# Tuning a nanobody against a DUF6950 protein

The starting design was a nanobody (VHH) of 117 residues, modelled against a patch of helices and loops on a DUF6950 domain-containing protein from Hyphomicrobiales. Every structure and binding change described here was predicted by computation, and none was measured.

Target sequence: MLTRLPNWRRRYEAAIDEIKSRPFTWYDHDCGRGLAVRLVLALTGVDLGAHYPDRYDDALGAARVLRAYGFPNLGELVATLLPVIHPSRAEIGDIAAIVVDSPVGHALGVVNGERIFVLTETGIGTVDLLDAAMCFKVG

Starting nanobody: QLQLVESGGGLVQAGGSLRLSCTASGSAYSMGWFRQGPGKEREFVAVIRWETGSTYYVDSVKGRFTISRDNAKNTLYLQMNSLKSEDTAVYYCAAYNILSTSLYIYWGKGTRVTVSS

The two are predicted to dock like this:
Amino acid sequence: MLTRLPNWRRRYEAAIDEIKSRPFTWYDHDCGRGLAVRLVLALTGVDLGAHYPDRYDDALGAARVLRAYGFPNLGELVATLLPVIHPSRAEIGDIAAIVVDSPVGHALGVVNGERIFVLTETGIGTVDLLDAAMCFKVG
Amino acid sequence: QLQLVESGGGLVQAGGSLRLSCTASGSAYSMGWFRQGPGKEREFVAVIRWETGSTYYVDSVKGRFTISRDNAKNTLYLQMNSLKSEDTAVYYCAAYNILSTSLYIYWGKGTRVTVSS
Repeated sequence: MLTRLPNWRRRYEAAIDEIKSRPFTWYDHDCGRGLAVRLVLALTGVDLGAHYPDRYDDALGAARVLRAYGFPNLGELVATLLPVIHPSRAEIGDIAAIVVDSPVGHALGVVNGERIFVLTETGIGTVDLLDAAMCFKVG
Repeated sequence: QLQLVESGGGLVQAGGSLRLSCTASGSAYSMGWFRQGPGKEREFVAVIRWETGSTYYVDSVKGRFTISRDNAKNTLYLQMNSLKSEDTAVYYCAAYNILSTSLYIYWGKGTRVTVSS
């Protein structure tokens, strides 16, 4: 079970500021590695992306890598790493999966109150928490 | 290095039941089952968090499969009920471990399940 660090709120705010300062790039700064893996690392000290090293440079490449790991969509990969919870039970710093029309099936975001911050090819956006398909407990 | 040994595969009639086992050589953060059917890609089936007992299942097996563990024997189980022909696959045990601050994934060699009509 992951455990949040004592100063996780400060770490969360610093991580969000850093994520916002970088443009979206596949693999290096996308919704999986750029947001979800980085947020979990900031809050808990654990790198959940360490065993997923294969690179990709577009949505179709990301989907091929995801399928090679055994997953039809991004949310099911995250479900093997973090406990799944209903969006109504999610708290600040938990991860959310939003259904999107893309080869990976989901965009990942981070819960911030009644909103979810999402990282897309056009940058950071927000989505209502209750629009999430599923959420994942961080710590 | 974590070692995983699956057992319990076999031939079973549709509607029948089968129980898979996976013995681990050490502790894990979580463990789960994947499967690969004829001509298909490997797919996720179920996972259990070792410390909390929290589980997650792919929709196609919910209500039919139950993942569990025996802590004393360091053994993962998959109870498969109401089996269908589409459940025919090689079933792989997977274990996730966190060493230092990094996640590692270990795989078993697989056990074959054949569901006949």

Residues are numbered sequentially along each chain, not by an antibody scheme. At the centre of the site, the target's helical T80 and L81 lay against the binder's Y96, with binder F44 and V47 also touching T80. Binder F34 and F44 met target F71, while binder Y29, R49 and E51 made hydrogen bonds to the target's backbone. Along the nanobody's third binding loop, I98, T101, L103 and I105 followed the target loop from G45 to Y52.

Each step edited the best design so far, called the template, and was compared with it.

## Step 1: E51D/Y96F/L103P

With E51D/Y96F/L103P, predicted affinity was far lower, and the start remained the template. Originally, E51 hydrogen-bonded to the backbone of target M1, Y96 rested on target T80 and L81, and L103 touched target L48. The variant could not be placed reliably. Proline restricts the backbone and may have distorted the binding loop, but the edits' effects cannot be separated.

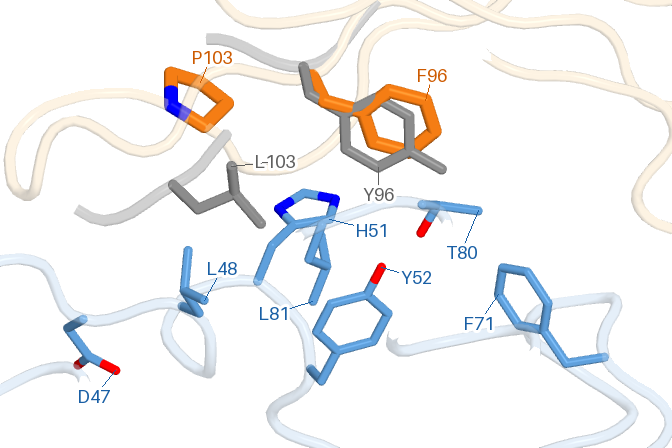
L103P and Y96F laid onto the starting pose near target L48, T80 and L81, with old side chains gray, new ones orange and target residues blue. Throughout, dashed lines are the polar contacts of just the one model drawn; the text follows the consensus of the predictions, so the two can differ.

## Step 2: Y29E/E51D/T101N

Y29E/E51D/T101N improved predicted binding and gave a new template. Position 29 stayed against target M1 and moved its hydrogen bond from the backbone of target L81 to that of M1. D51 only grazed M1, losing the bond E51 had made, and N101 lost threonine's backbone pairing with target D47.

Elsewhere, binder E41 gained packing and a hydrogen bond at target A68, and binder R49 reached target P83. The edited positions mostly lost contact, so the gain has no clear explanation and cannot be assigned to one edit.

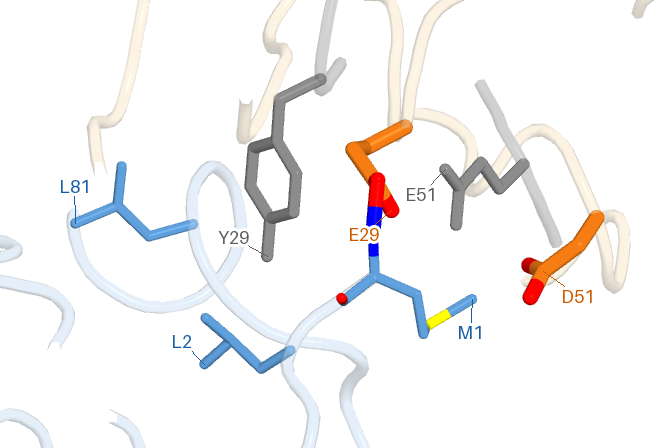
Y29E and E51D beside target M1, L2 and L81.

## Step 3: Y96S

Y96S was predicted to be very harmful and was dropped. The tyrosine had covered target T80 and L81, whereas serine scarcely reached T80. Removing the ring probably left a gap in the middle of the interface.

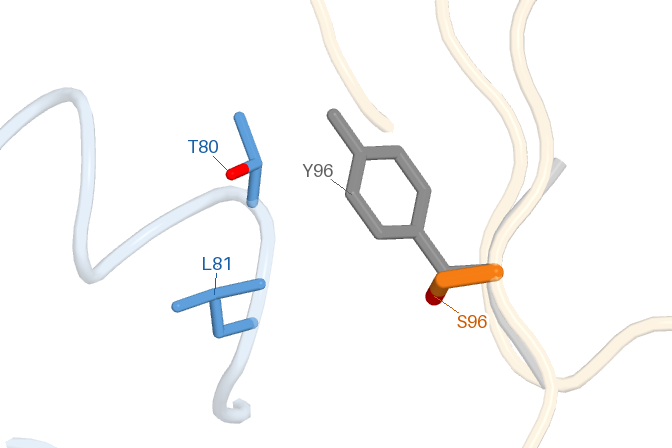
Y96S opposite target T80 and L81.

## Step 4: I105Y

The I105Y variant was far inferior by the score, so isoleucine stayed. I105 had leaned on target H51, and the tyrosine version had no dependable binding geometry. The larger, flat side chain may not fit there, though there were no new contacts to check that against.

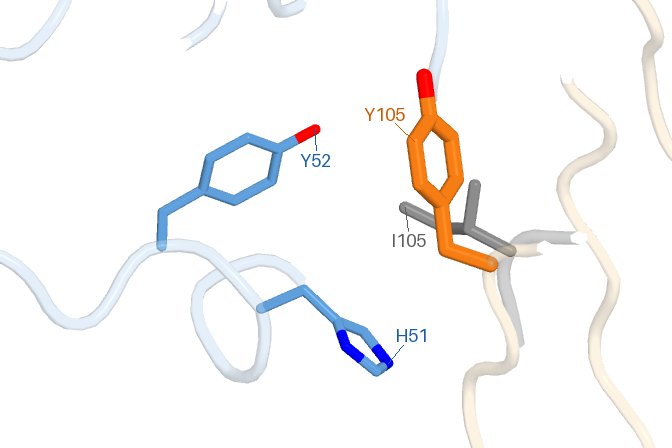
I105Y next to target H51 and Y52.

## Step 5: D51T/Y96N/N101K

Predicted binding was greatly reduced by D51T/Y96N/N101K, and the template held. D51 and N101 had only brushed the target, while Y96 sat firmly on target T80 and L81. Loss of that ring is a plausible cause, given Y96S, but the edits came together and yielded no trustworthy model of the complex.

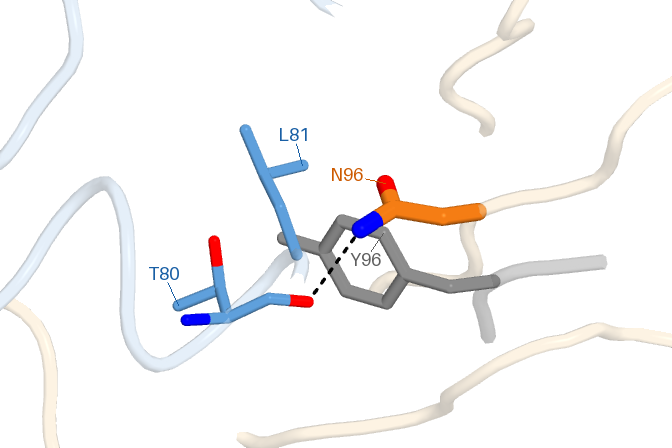
Y96N with target T80 and L81.

## Step 6: E29D/Y96H/N101V

E29D/Y96H/N101V had lower predicted affinity and was not kept. D29 preserved the contacts with target M1, V101 settled against target G45, and binder I98 gained packing and a backbone hydrogen bond with M1. H96, however, made only glancing contact with target T80 and L81. The peripheral gains may have been too little to offset a smaller, more polar ring at the centre.

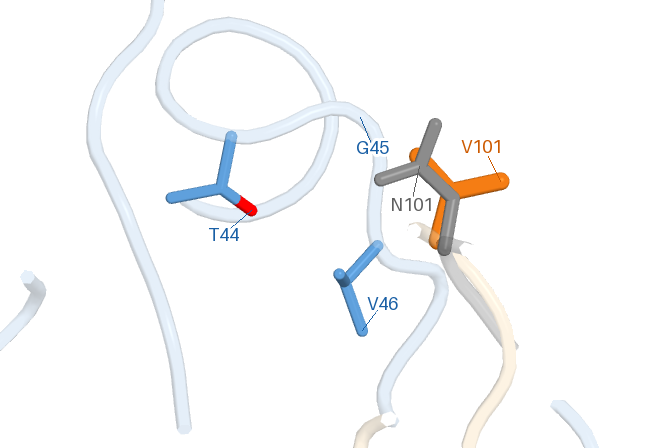
N101V alongside target T44, G45 and V46.

## Step 7: Y96F

On its own, Y96F was inferior by the score, and tyrosine was retained. Phenylalanine still lay on target T80 and L81, which may be why it cost less than serine. Binder L103 gained contact with L81, while binder E41 stopped packing against target A68. The result suggests that the hydroxyl mattered, although no hydrogen bond from it was identified.

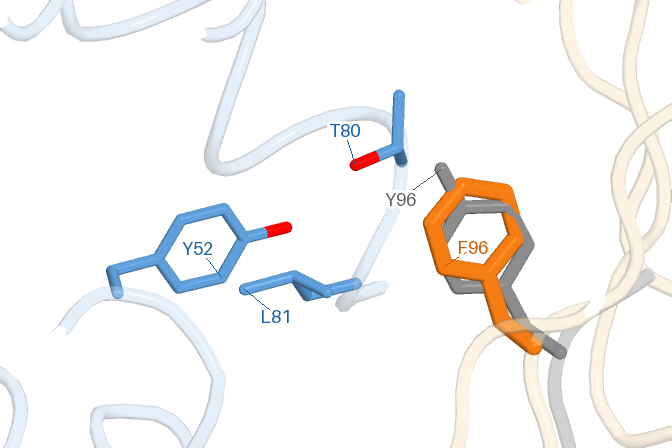
Y96F among target Y52, T80 and L81.

## Step 8: L103T

L103T sharply reduced predicted binding and was discarded. The backbone hydrogen bond to target H51 survived, but the side chain's packing moved from H51 to target L48. Binder N101 gained a backbone bond with target D47, and binder E29 lost its packing on target M1. A short, polar threonine probably suits this largely hydrophobic patch less well than leucine.

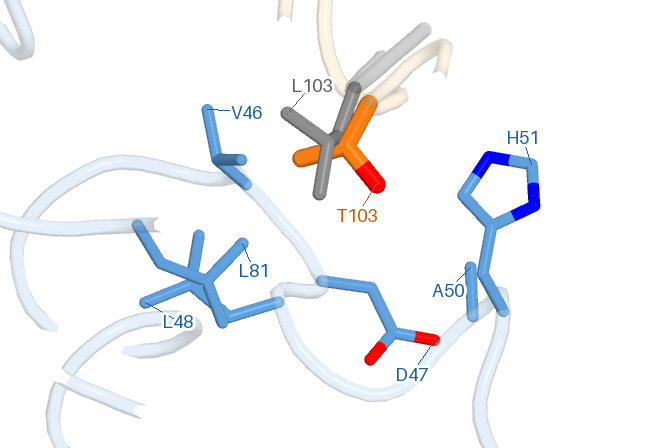
L103T near target D47, L48, H51 and L81.

## Step 9: R49Q

Predicted affinity was higher with R49Q, which was carried forward. In the template, R49 had rested against target P83 without the hydrogen bonds it made in the starting design. Glutamine kept that contact and bonded to the backbone of target A79. Its shorter, neutral amide may be better placed to meet the backbone at this helix end. Binder N101 also gained packing on target V46, while binder E41 let go of target A68.

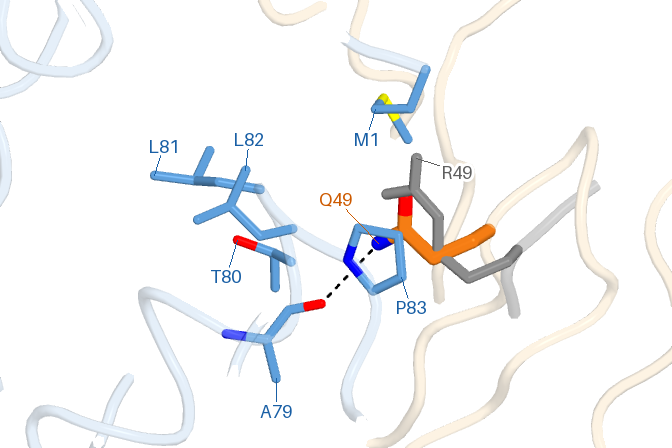
R49Q facing the target stretch from A79 to P83.

## Step 10: L103Y

L103Y was predicted to be harmful, leaving the template as it was. Leucine had touched target L81 and made a backbone hydrogen bond to target H51. Tyrosine spread across target V46, L48 and L81 and bonded to the backbone of L81 instead.

Meanwhile, binder I98 lost target L2 and binder N101 lost target V46. The ring seems to have made its contacts at the expense of the rest of the loop.

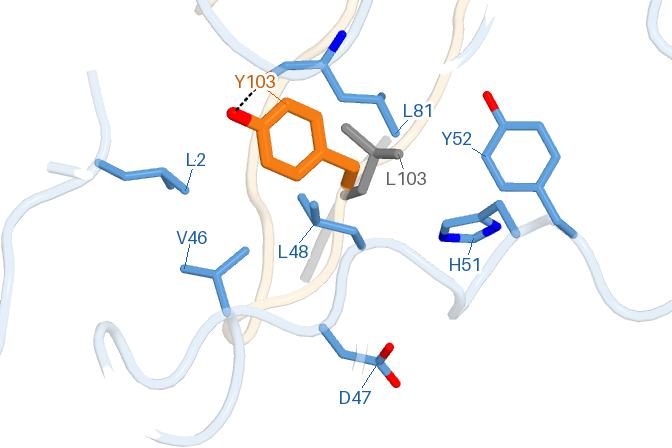
L103Y amid target V46, L48, H51 and L81.

## Step 11: E29Y

E29Y, a return to the starting residue, was superior by the score and entered the template. Glutamate had been touching only target M1. Tyrosine lay against target M1, L2 and L81 and hydrogen-bonded to the L81 backbone, a likely better match for nonpolar side chains beside an accessible main chain.

Binder D51 also gained a bond to the M1 backbone, and binder L103 reached target L48. In exchange, L103 gave up its bond to target H51, and binder I98 its contact with L2.

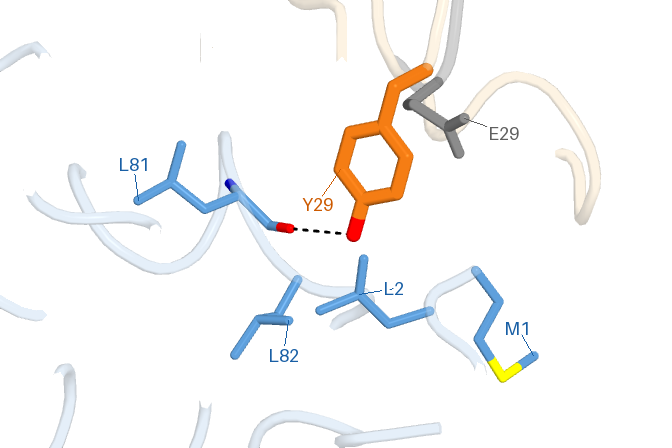
E29Y with target M1, L2, L81 and L82.

## Step 12: T52Y

Predicted binding was essentially unchanged by T52Y, which was not adopted. The binder's threonine had touched target M1, and tyrosine extended this to target P83 and I85, while binder Q49 added a bond to the backbone of target T80. However, binder D51 lost its hold on M1, and binder L103 left target L48. The gains and losses may have cancelled.

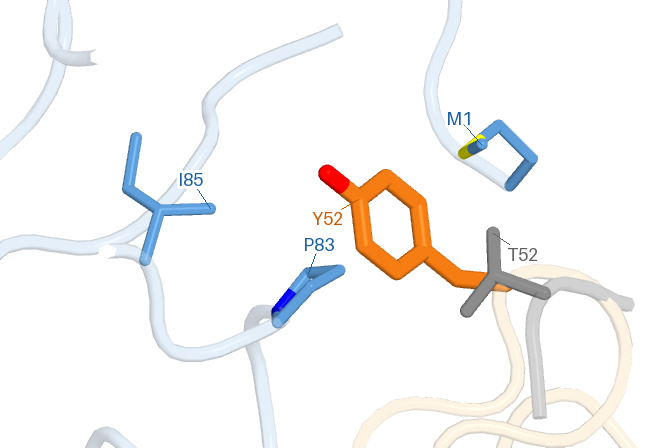
Binder T52Y near target M1, P83 and I85.

## Step 13: S102A

S102A was predicted to be harmless but offered no advantage, so serine remained. Both residues only skimmed target D47, suggesting that the hydroxyl contributed little. Binder L103 lost contact with target L48 here too, at no evident cost.

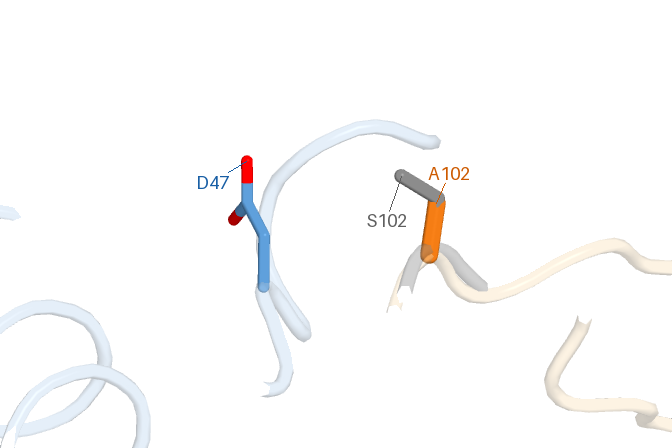
S102A beside target D47.

## Step 14: I98W

With I98W, predicted affinity was much lower, and the edit was set aside. Isoleucine had sat on target V46; tryptophan added target L2 and L48, and new contacts appeared elsewhere, including a hydrogen bond from binder Y56 to target E76. Yet binder Y29 lost L2, and binder D51 came away from target M1. The bulky indole may have disrupted the fit around the start of the target chain.

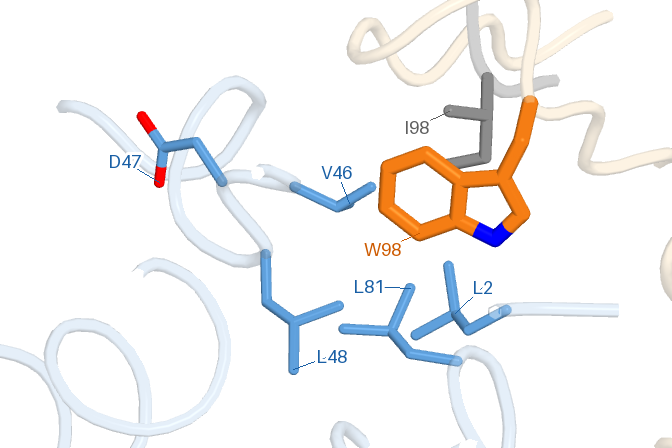
I98W against target L2, V46 and L48.

## Step 15: N101G

N101G left predicted binding about the same, and the template kept asparagine. Glycine gave up the packing on target G45 and V46 but preserved the backbone-to-backbone hydrogen bond with target D47. This position appears to work mainly through its main chain.

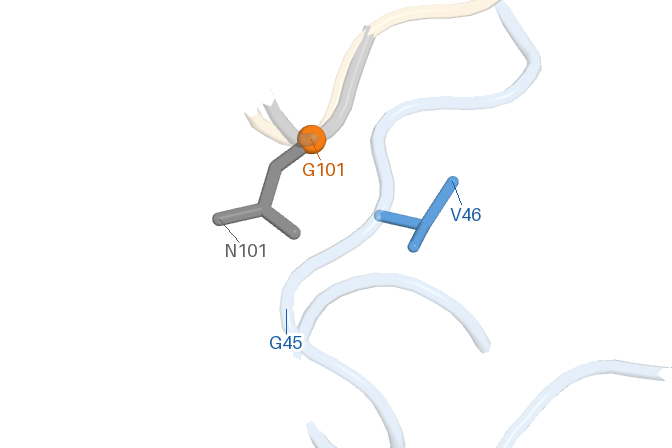
N101G next to target G45 and V46.

## Step 16: S30I/Q49R/I105R

The combination S30I/Q49R/I105R was far inferior by the score and was rejected. I30 replaced serine's hydrogen bond to the backbone of target T80 with packing on target L81. R49 bonded to the backbone of L81 instead of target A79, while binder Y29 lost both its bond and its packing at L81. R105 kept contact with target H51, adding a backbone bond there and packing on target Y52. Crowding around L81 may have displaced Y29, but no single edit can be blamed.

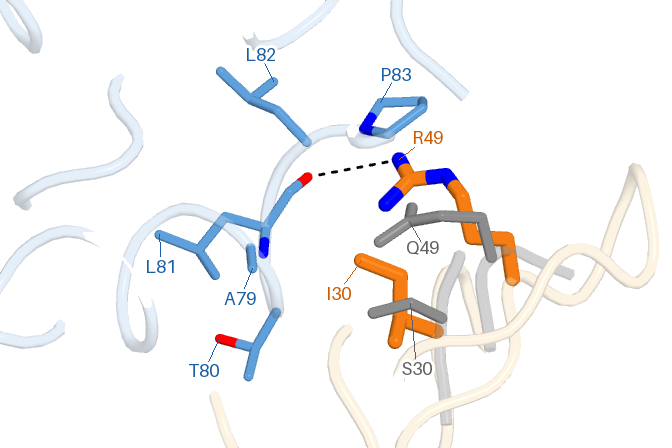
Q49R and S30I along target A79 to P83.

## The best design

The best design was the template set in step 11: QLQLVESGGGLVQAGGSLRLSCTASGSAYSMGWFRQGPGKEREFVAVIQWDTGSTYYVDSVKGRFTISRDNAKNTLYLQMNSLKSEDTAVYYCAAYNILSNSLYIYWGKGTRVTVSS

It differed from the start by R49Q/E51D/T101N, since position 29 had returned to tyrosine. Its predicted affinity was far higher than the start's, and its interface was modelled with confidence. Of these edits, only R49Q was tested alone.

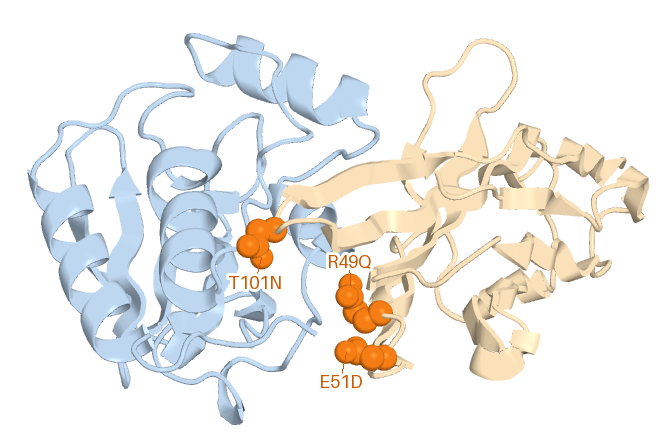
The whole final complex, with the target pale blue, the binder pale orange and the side chains of binder Q49, D51 and N101 as orange spheres.

## What this target wants from a binder

The predictions favor tyrosines at binder positions 96 and 29, one covering target T80 and L81 and the other spanning target M1, L2 and L81. They prefer glutamine to arginine at binder position 49, where it bonds to the backbone of target A79. Binder S30 and D51 supply further bonds to the target's backbone, and binder F34, F44, V47 and Y56 extend the packing, though none of these was varied alone.

Along the target loop from V46 to Y52, the predictions favor medium-sized aliphatic side chains: binder I98, L103 and I105. Binder positions 52, 101 and 102 look more tolerant, each having accepted a substitution with little predicted effect.

The changes to avoid are shrinking Y96 or removing its hydroxyl, putting glutamate at 29 or threonine at 103, and placing large aromatic rings at 98, 103 or 105. On this surface, extra contacts from a bigger side chain brought no predicted benefit when neighboring binder residues lost theirs.